User: The target is the HalOD1 output domain-containing protein from Natrinema.

Target sequence: MSKRVGPIEFDVETNTYRIRYDPQTISPSVAVISALEEITASDATDLPPLYGAIDPQGLDRLVRTTRYDAGARDIRISFQYQQWSISVFSAGRIEIQATDRPE

Starting nanobody, numbered sequentially along the chain: QVQLQQSGGGLVQAGGSLRLSCAASGRTSSIIEMGWFRQAPGKEREFVGGIRTINGKTTYADSVRGRFTISRDDAKATVYLQMNSLKPEDTAVYYCATVTGPRRRLPSGEDAIWGQGTQVTVSS

Structure prediction before any mutation:
Amino acid sequence: MSKRVGPIEFDVETNTYRIRYDPQTISPSVAVISALEEITASDATDLPPLYGAIDPQGLDRLVRTTRYDAGARDIRISFQYQQWSISVFSAGRIEIQATDRPE
Amino acid sequence: QVQLQQSGGGLVQAGGSLRLSCAASGRTSSIIEMGWFRQAPGKEREFVGGIRTINGKTTYADSVRGRFTISRDDAKATVYLQMNSLKPEDTAVYYCATVTGPRRRLPSGEDAIWGQGTQVTVSS
Repeated sequence: MSKRVGPIEFDVETNTYRIRYDPQTISPSVAVISALEEITASDATDLPPLYGAIDPQGLDRLVRTTRYDAGARDIRISFQYQQWSISVFSAGRIEIQATDRPE
Repeated sequence: QVQLQQSGGGLVQAGGSLRLSCAASGRTSSIIEMGWFRQAPGKEREFVGGIRTINGKTTYADSVRGRFTISRDDAKATVYLQMNSLKPEDTAVYYCATVTGPRRRLPSGEDAIWGQGTQVTVSS
């Protein structure tokens, strides 16, 4: 099991990593962790817990519920994790933007 | 992008101590690891040590373990190398280095961003 997410693309103009995953194969919360492992060259046990930033079960449930909507809207769920702004899209897309903020 | 400014260095007697600083500017939130390499005359550049931004975990080359300590000032995007119990063999130009994601690890030196270098000379 070497990779759980697709290739990580980096958009230099927006300082944003863009990742795709298959929601039928892995949950959004697992996909976020897998992307962060790749971005930081870290193992999951070295990462601060995701639940400090967002309820992983709640995130997964919300994405799953939205995918059943025949209206096919690509709903965006965003939260801060460490130095990153993370957006999870219900259609299987993740964006991770490194920011120098607090503001 | 990211720019690195080094300070510190100089001449010190064996057994002495020095502290090097490396301040990052620009897109510092992109940094995933910072640290130091050194290059002695006639030798290849070698990794000295680094610190991971995500969890503060440090890694050191065997030759400096126990004598050198890396620390970070989170507020200033600055890392420090405290060098204690210096030996003549530590004489080198020291380079601060950093990597950004994805998948880059500092010890390889691949795609690293480098500081200007500072001379450390340890006399017997």

Model: All structures and outcomes here are computed rather than measured, with each effect coming from a comparison of predicted interfaces.

User: What does T28->N/I54->R do to the nanobody?

Model: Predicted affinity falls sharply. T28 in CDR1 only grazes the target's D100, but I54 in CDR2 lies against the target's L47, P48, Q82 and W84. The variant has no reliable pose. A charged arginine probably suits that largely hydrophobic patch poorly, though the two mutations aren't separated.

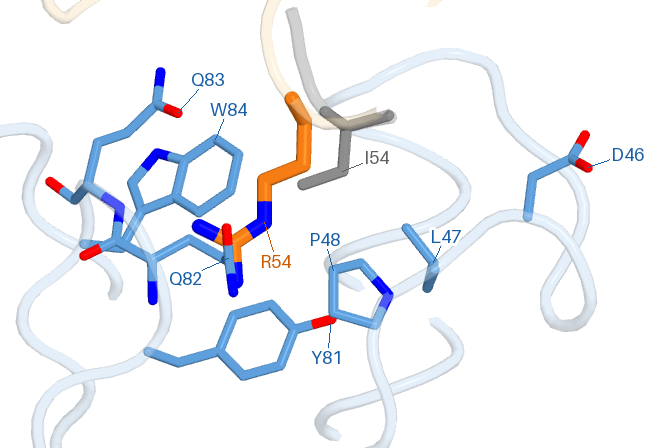
I54->R laid onto the parent's pose near target L47, P48 and W84, with the old side chain gray, the new one orange and target residues blue. Here and below, any dashes link polar atoms that lie close in one sampled model; the discussion ignores those that don't recur across predictions.

User: How about G26->S alone?

Model: It is expected to hurt badly, and no credible complex forms. G26 in CDR1 hardly reaches the target's D100, so contacts don't explain this. The loop may need a backbone shape that glycine adopts more easily.

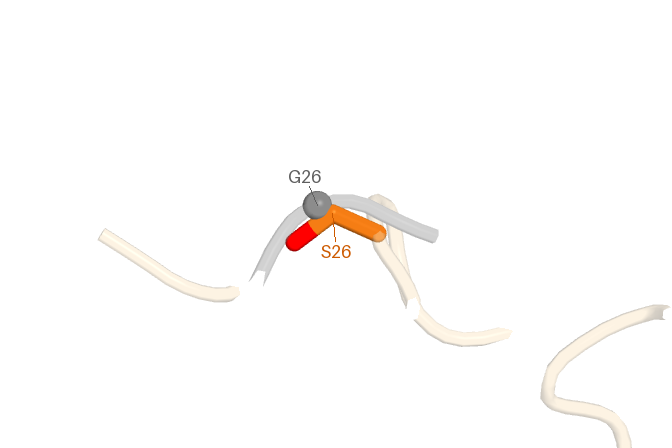
G26->S, with no target residue close enough to draw.

User: And G26->D/R52->V?

Model: That variant comes out far behind in the prediction, without a settled pose. R52 in CDR2 hydrogen-bonds to the target's S42 and the backbone of T40 and A41, which a valine side chain cannot do. The glycine is gone too, so either mutation could be responsible.

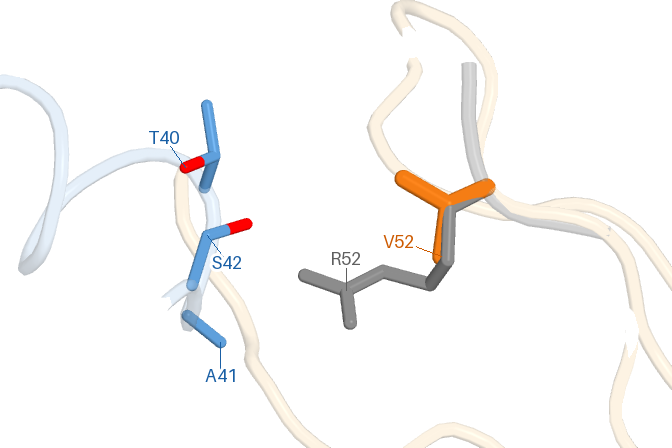
R52->V laid onto the parent's pose beside target T40, A41 and S42.

User: What happens with S29->P/P102->D?

Model: A large predicted loss. In the parent sequence, CDR1's S29 hydrogen-bonds to the target's Q83, T99 and D100, while CDR3's P102 rests against the target's Y17. Proline lacks serine's hydroxyl and backbone NH, and aspartate puts charge beside an aromatic ring. Either might explain why the model cannot place the variant with confidence.

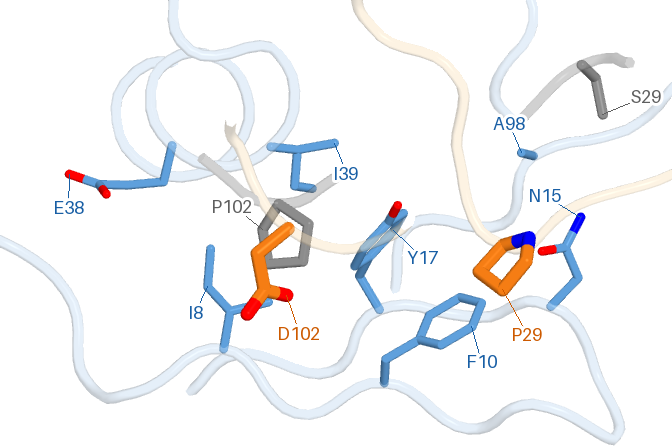
S29->P/P102->D laid onto the parent's pose, with target residues including N15, Y17 and A98.

User: What about T28->I/N55->S?

Model: By the model, it is much less likely to bind, and its pose is uncertain. T28 makes little contact, whereas N55 in CDR2 hydrogen-bonds to the backbone of the target's D46. Serine may be too short to reach, but the isoleucine could also matter.

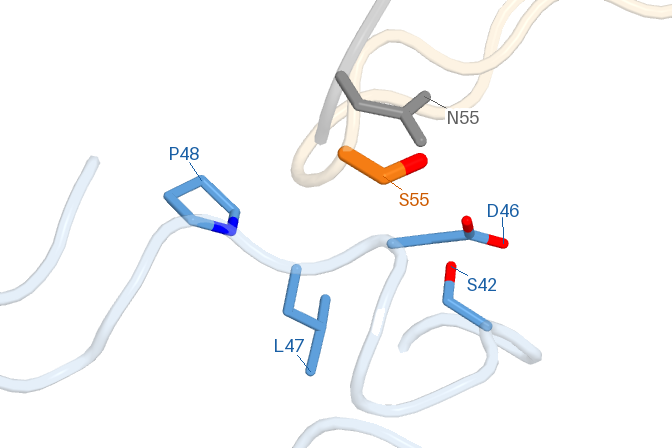
N55->S near target S42, D46, L47 and P48.

User: How does R27->H/N55->H fare?

Model: Predicted affinity drops steeply. R27 in CDR1 hydrogen-bonds to the backbone of the target's V12 and lies against its N15, while N55 holds the target's D46 backbone. Histidine's ring may reproduce neither arginine's reach nor asparagine's geometry, though no dependable pose emerges to check this.

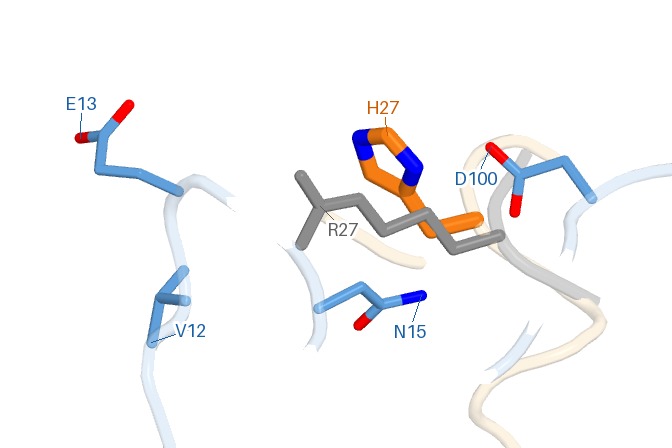
R27->H near target V12, E13, N15 and D100.

User: And S30->K?

Model: This is expected to hurt a great deal. S30 in CDR1 hydrogen-bonds to N15 on a target strand, and with lysine the model finds no convincing complex. A long, charged side chain probably fits poorly where a small hydroxyl makes a close contact.

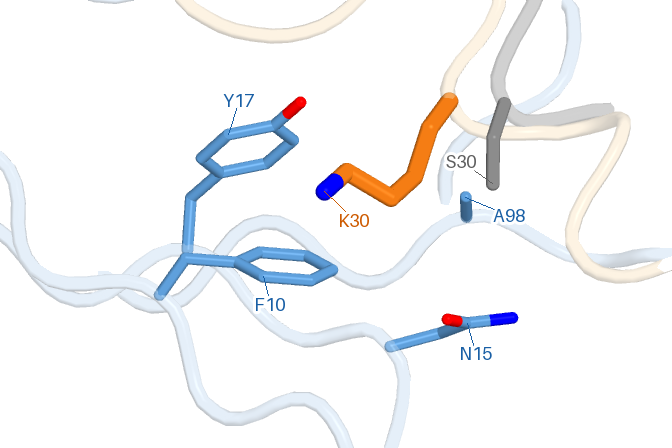
S30->K beside target F10, N15, Y17 and A98.

User: What does R52->H do?

Model: Predicted affinity rises, and this variant becomes the parent sequence. H52 keeps arginine's hydrogen bond to the target's T40 backbone but gives up those to A41 and S42. The nanobody's N55 now bonds to the target's S42 and leans on D46, losing its bond to that residue's backbone. The nanobody's S29 shifts its packing from the target's A98 and T99 to Q83. A compact polar ring may let CDR2 settle better at the end of the target's helix, even with fewer bonds of its own.

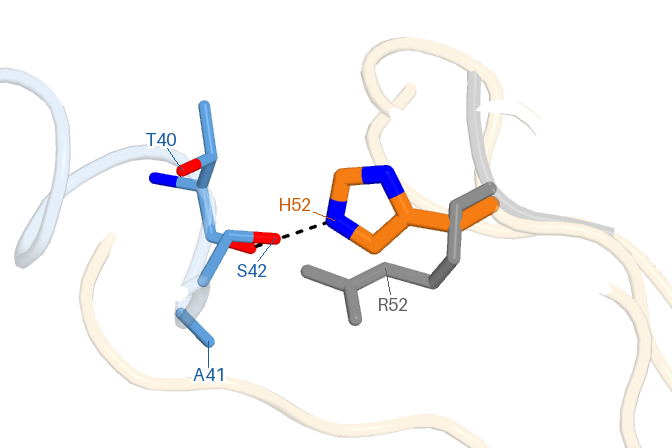
R52->H beside target T40, A41 and S42.

User: From that parent, what about R27->L?

Model: It falls far behind in the prediction, with no trustworthy pose. In this parent, R27 forms a salt bridge with the target's D100, besides bonding to the V12 backbone and touching N15. Leucine offers neither charge nor a side-chain donor, which likely explains the loss.

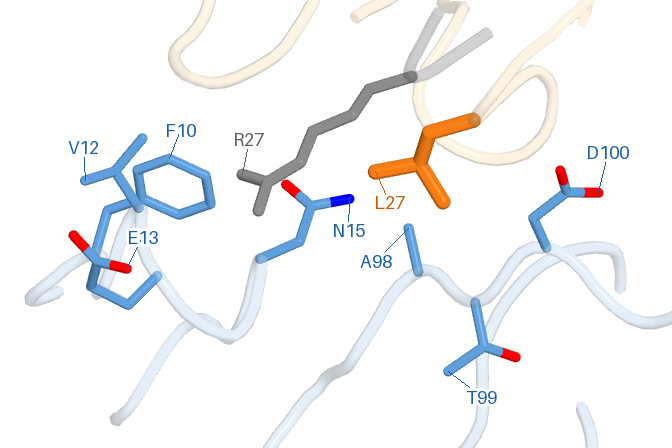
R27->L among target residues including V12, N15 and D100.

User: And R27->L/I32->M together?

Model: The predicted loss is again large, and the pose unresolved. CDR1's I32 sits against I39 and T40 on a target helix. Methionine keeps that position hydrophobic but doesn't rescue the variant. Since R27->L is so costly alone, this says little about methionine itself.

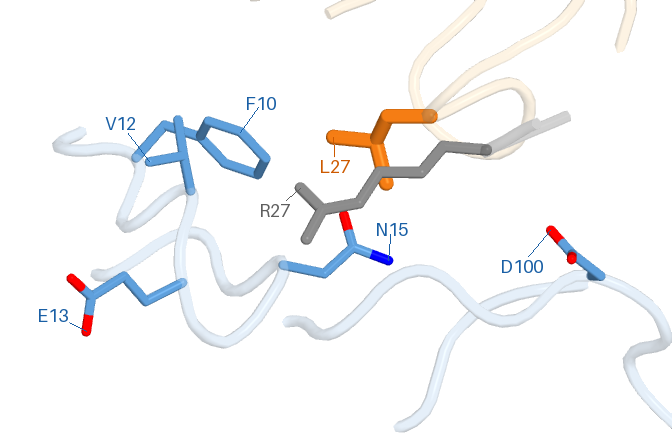
R27->L near target F10, V12, E13, N15 and D100.

User: How does G101->W come out?

Model: The model makes it far less likely to bind. G101 in CDR3 only brushes the target's Y17 and I39, whereas tryptophan packs against I8, F10, Y17, E38 and I39. CDR1 rearranges, however. R27 and S30 lose their contacts with the target's N15, and S29 loses its bond to the target's T99 backbone while picking up N15 and A98. H52 also gains packing on the target's T40. The bulky ring seems to disturb the neighbouring polar network by more than its new contacts repay.

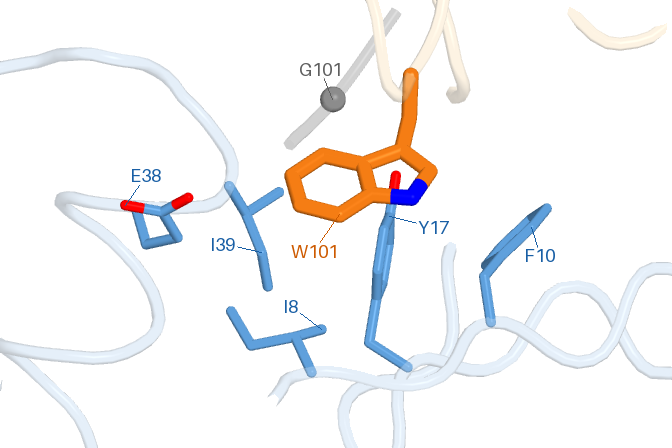
G101->W beside target I8, F10, Y17, E38 and I39.

User: What about S29->A/N55->G?

Model: That pair is expected to hurt severely, and no clear binding mode remains. Alanine removes the hydroxyl with which S29 can bond to the backbone of the target's T99 and D100. Glycine removes N55's bond to the target's S42 and its packing on D46. Both loops lose polar groups, so the blame can't be divided.

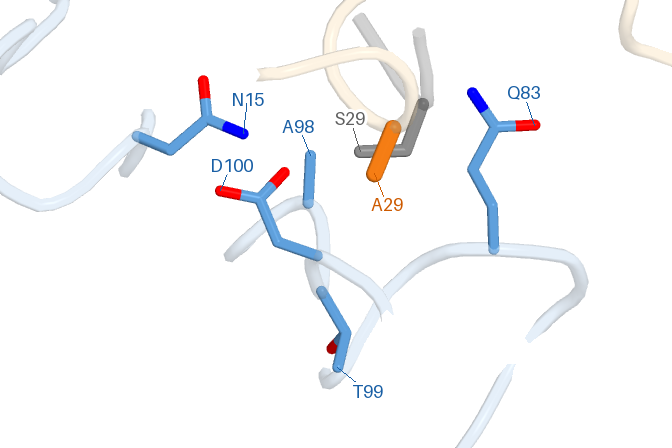
S29->A near target N15, Q83, A98, T99 and D100.

User: And I54->P?

Model: Predicted affinity falls a long way. I54 here nestles against the target's T40, L47 and W84, and the proline variant has no reliable placement. Proline is nonpolar too, but it probably reaches less of the patch and constrains the CDR2 backbone.

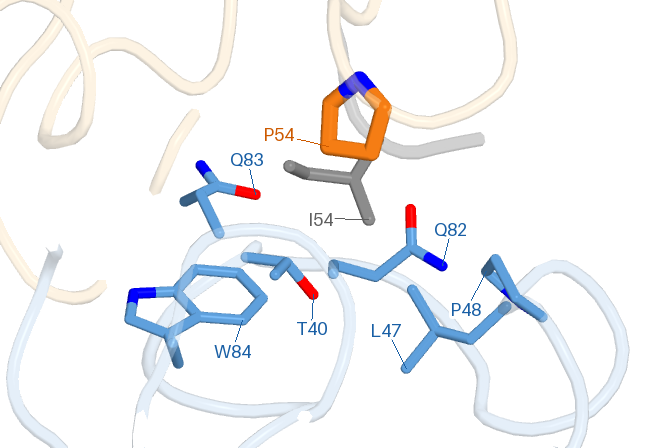
I54->P laid onto the parent's pose, with target residues including T40, L47 and W84.

User: What does K57->F give?

Model: A heavy predicted loss. K57 in CDR2 lies against the target's D46 and forms a salt bridge with it. Phenylalanine cannot pair with that charge, which may be why the model no longer settles on a complex.

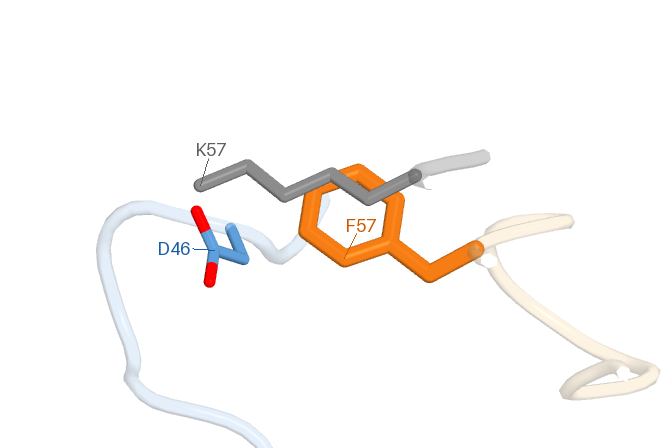
K57->F beside target D46.

User: How about R105->M?

Model: It ends up far behind in the prediction, its pose in doubt. R105 in CDR3 merely rests against the target's A41, which methionine could plausibly do too, so the contact doesn't explain the result. Positive charge may matter near this acidic target.

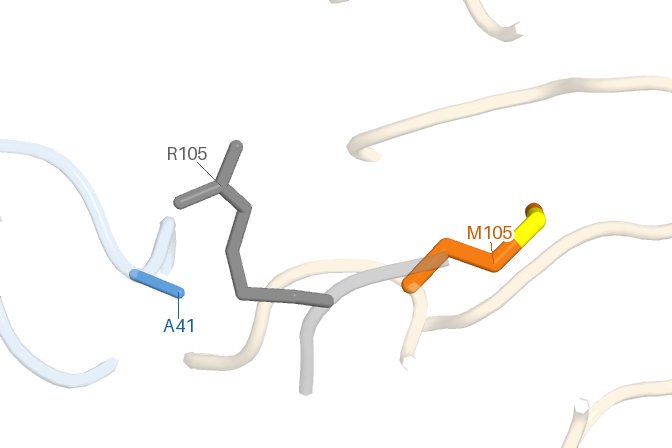
R105->M laid onto the parent's pose beside target A41.

User: And R27->Y/R105->K?

Model: This variant is much less likely to bind, by the model, and cannot be docked with confidence. Lysine keeps the charge near the target's A41, but tyrosine cannot replace R27's salt bridge to the target's D100. That fits the other losses at position 27, although lysine's share is unknown.

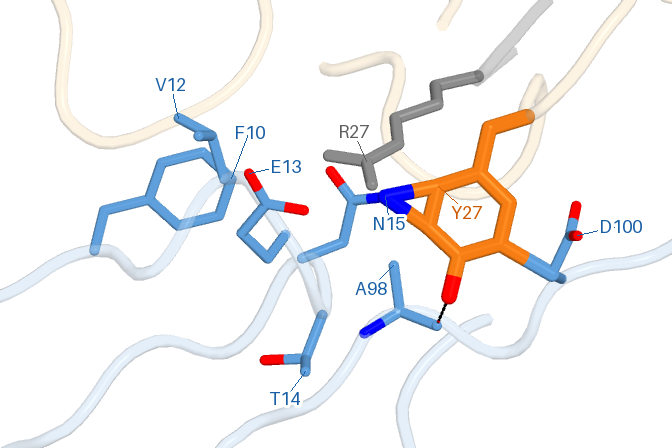
R27->Y among target residues including V12, N15 and D100.

User: What happens with I54->L/N55->R?

Model: It comes out ahead in the prediction and becomes the parent sequence. L54 covers the same target residues as isoleucine: T40, L47 and W84. R55 trades asparagine's contacts with the target's S42 and D46 for hydrogen bonds to the backbone of D46 and L47. The nanobody's T53 and the backbone of its I31 gain bonds to the target's Q83. Meanwhile S29 moves its packing from the target's Q83 to A98, and K57 stops packing on the target's D46 but keeps the salt bridge. Arginine's reach and leucine's shape may both improve the fit, but neither is tested alone.

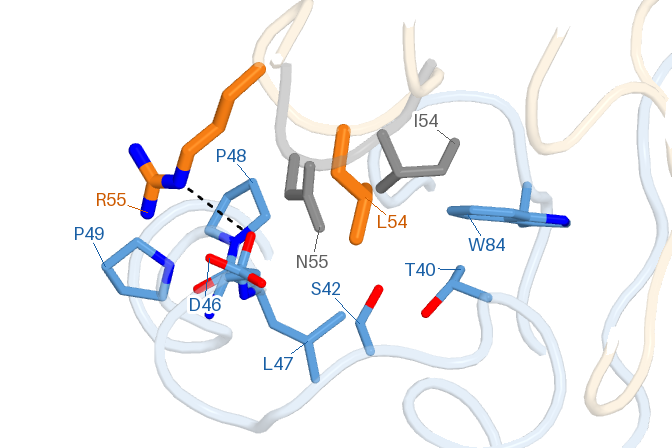
I54->L/N55->R with target residues including T40, D46, L47 and W84.

User: Which design is best overall?

Model: The one carrying R52->H/I54->L/N55->R, all in CDR2. Its predicted affinity is far above the start's, and its interface is modelled with confidence.

Final sequence: QVQLQQSGGGLVQAGGSLRLSCAASGRTSSIIEMGWFRQAPGKEREFVGGIHTLRGKTTYADSVRGRFTISRDDAKATVYLQMNSLKPEDTAVYYCATVTGPRRRLPSGEDAIWGQGTQVTVSS

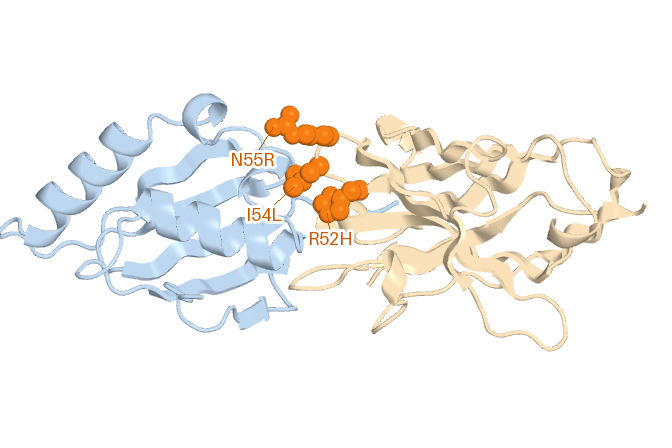
The whole final complex, with the target pale blue, the nanobody pale orange and side chains that differ from the start as orange spheres.

User: So what does this target want from a binder?

Model: In CDR1, the predictions favor glycine at 26, arginine at 27 to reach the target's V12 backbone and D100, and small hydroxyl side chains at 29 and 30 for the target's T99, D100 and N15. The hydrophobic I32 covers the target's I39 and T40.

In CDR2, they favor a compact polar histidine at 52 for the target's T40 backbone, and a branched hydrophobic residue at 54 for its L47 and W84. Arginine at 55, seen only alongside L54, and lysine at 57 suit the backbone and acidic side chain around the target's D46, while T53 bonds to its Q83.

In CDR3, they favor a small residue at 101 beside the target's Y17, and arginine at 105 by its A41. R103 forms a salt bridge with the target's E38, though it is never varied.

The predictions argue against swapping the basic residues at 27, 57 and 105 for hydrophobic ones, adding bulk at 30 or 101, and putting proline, or probably charge, at 54.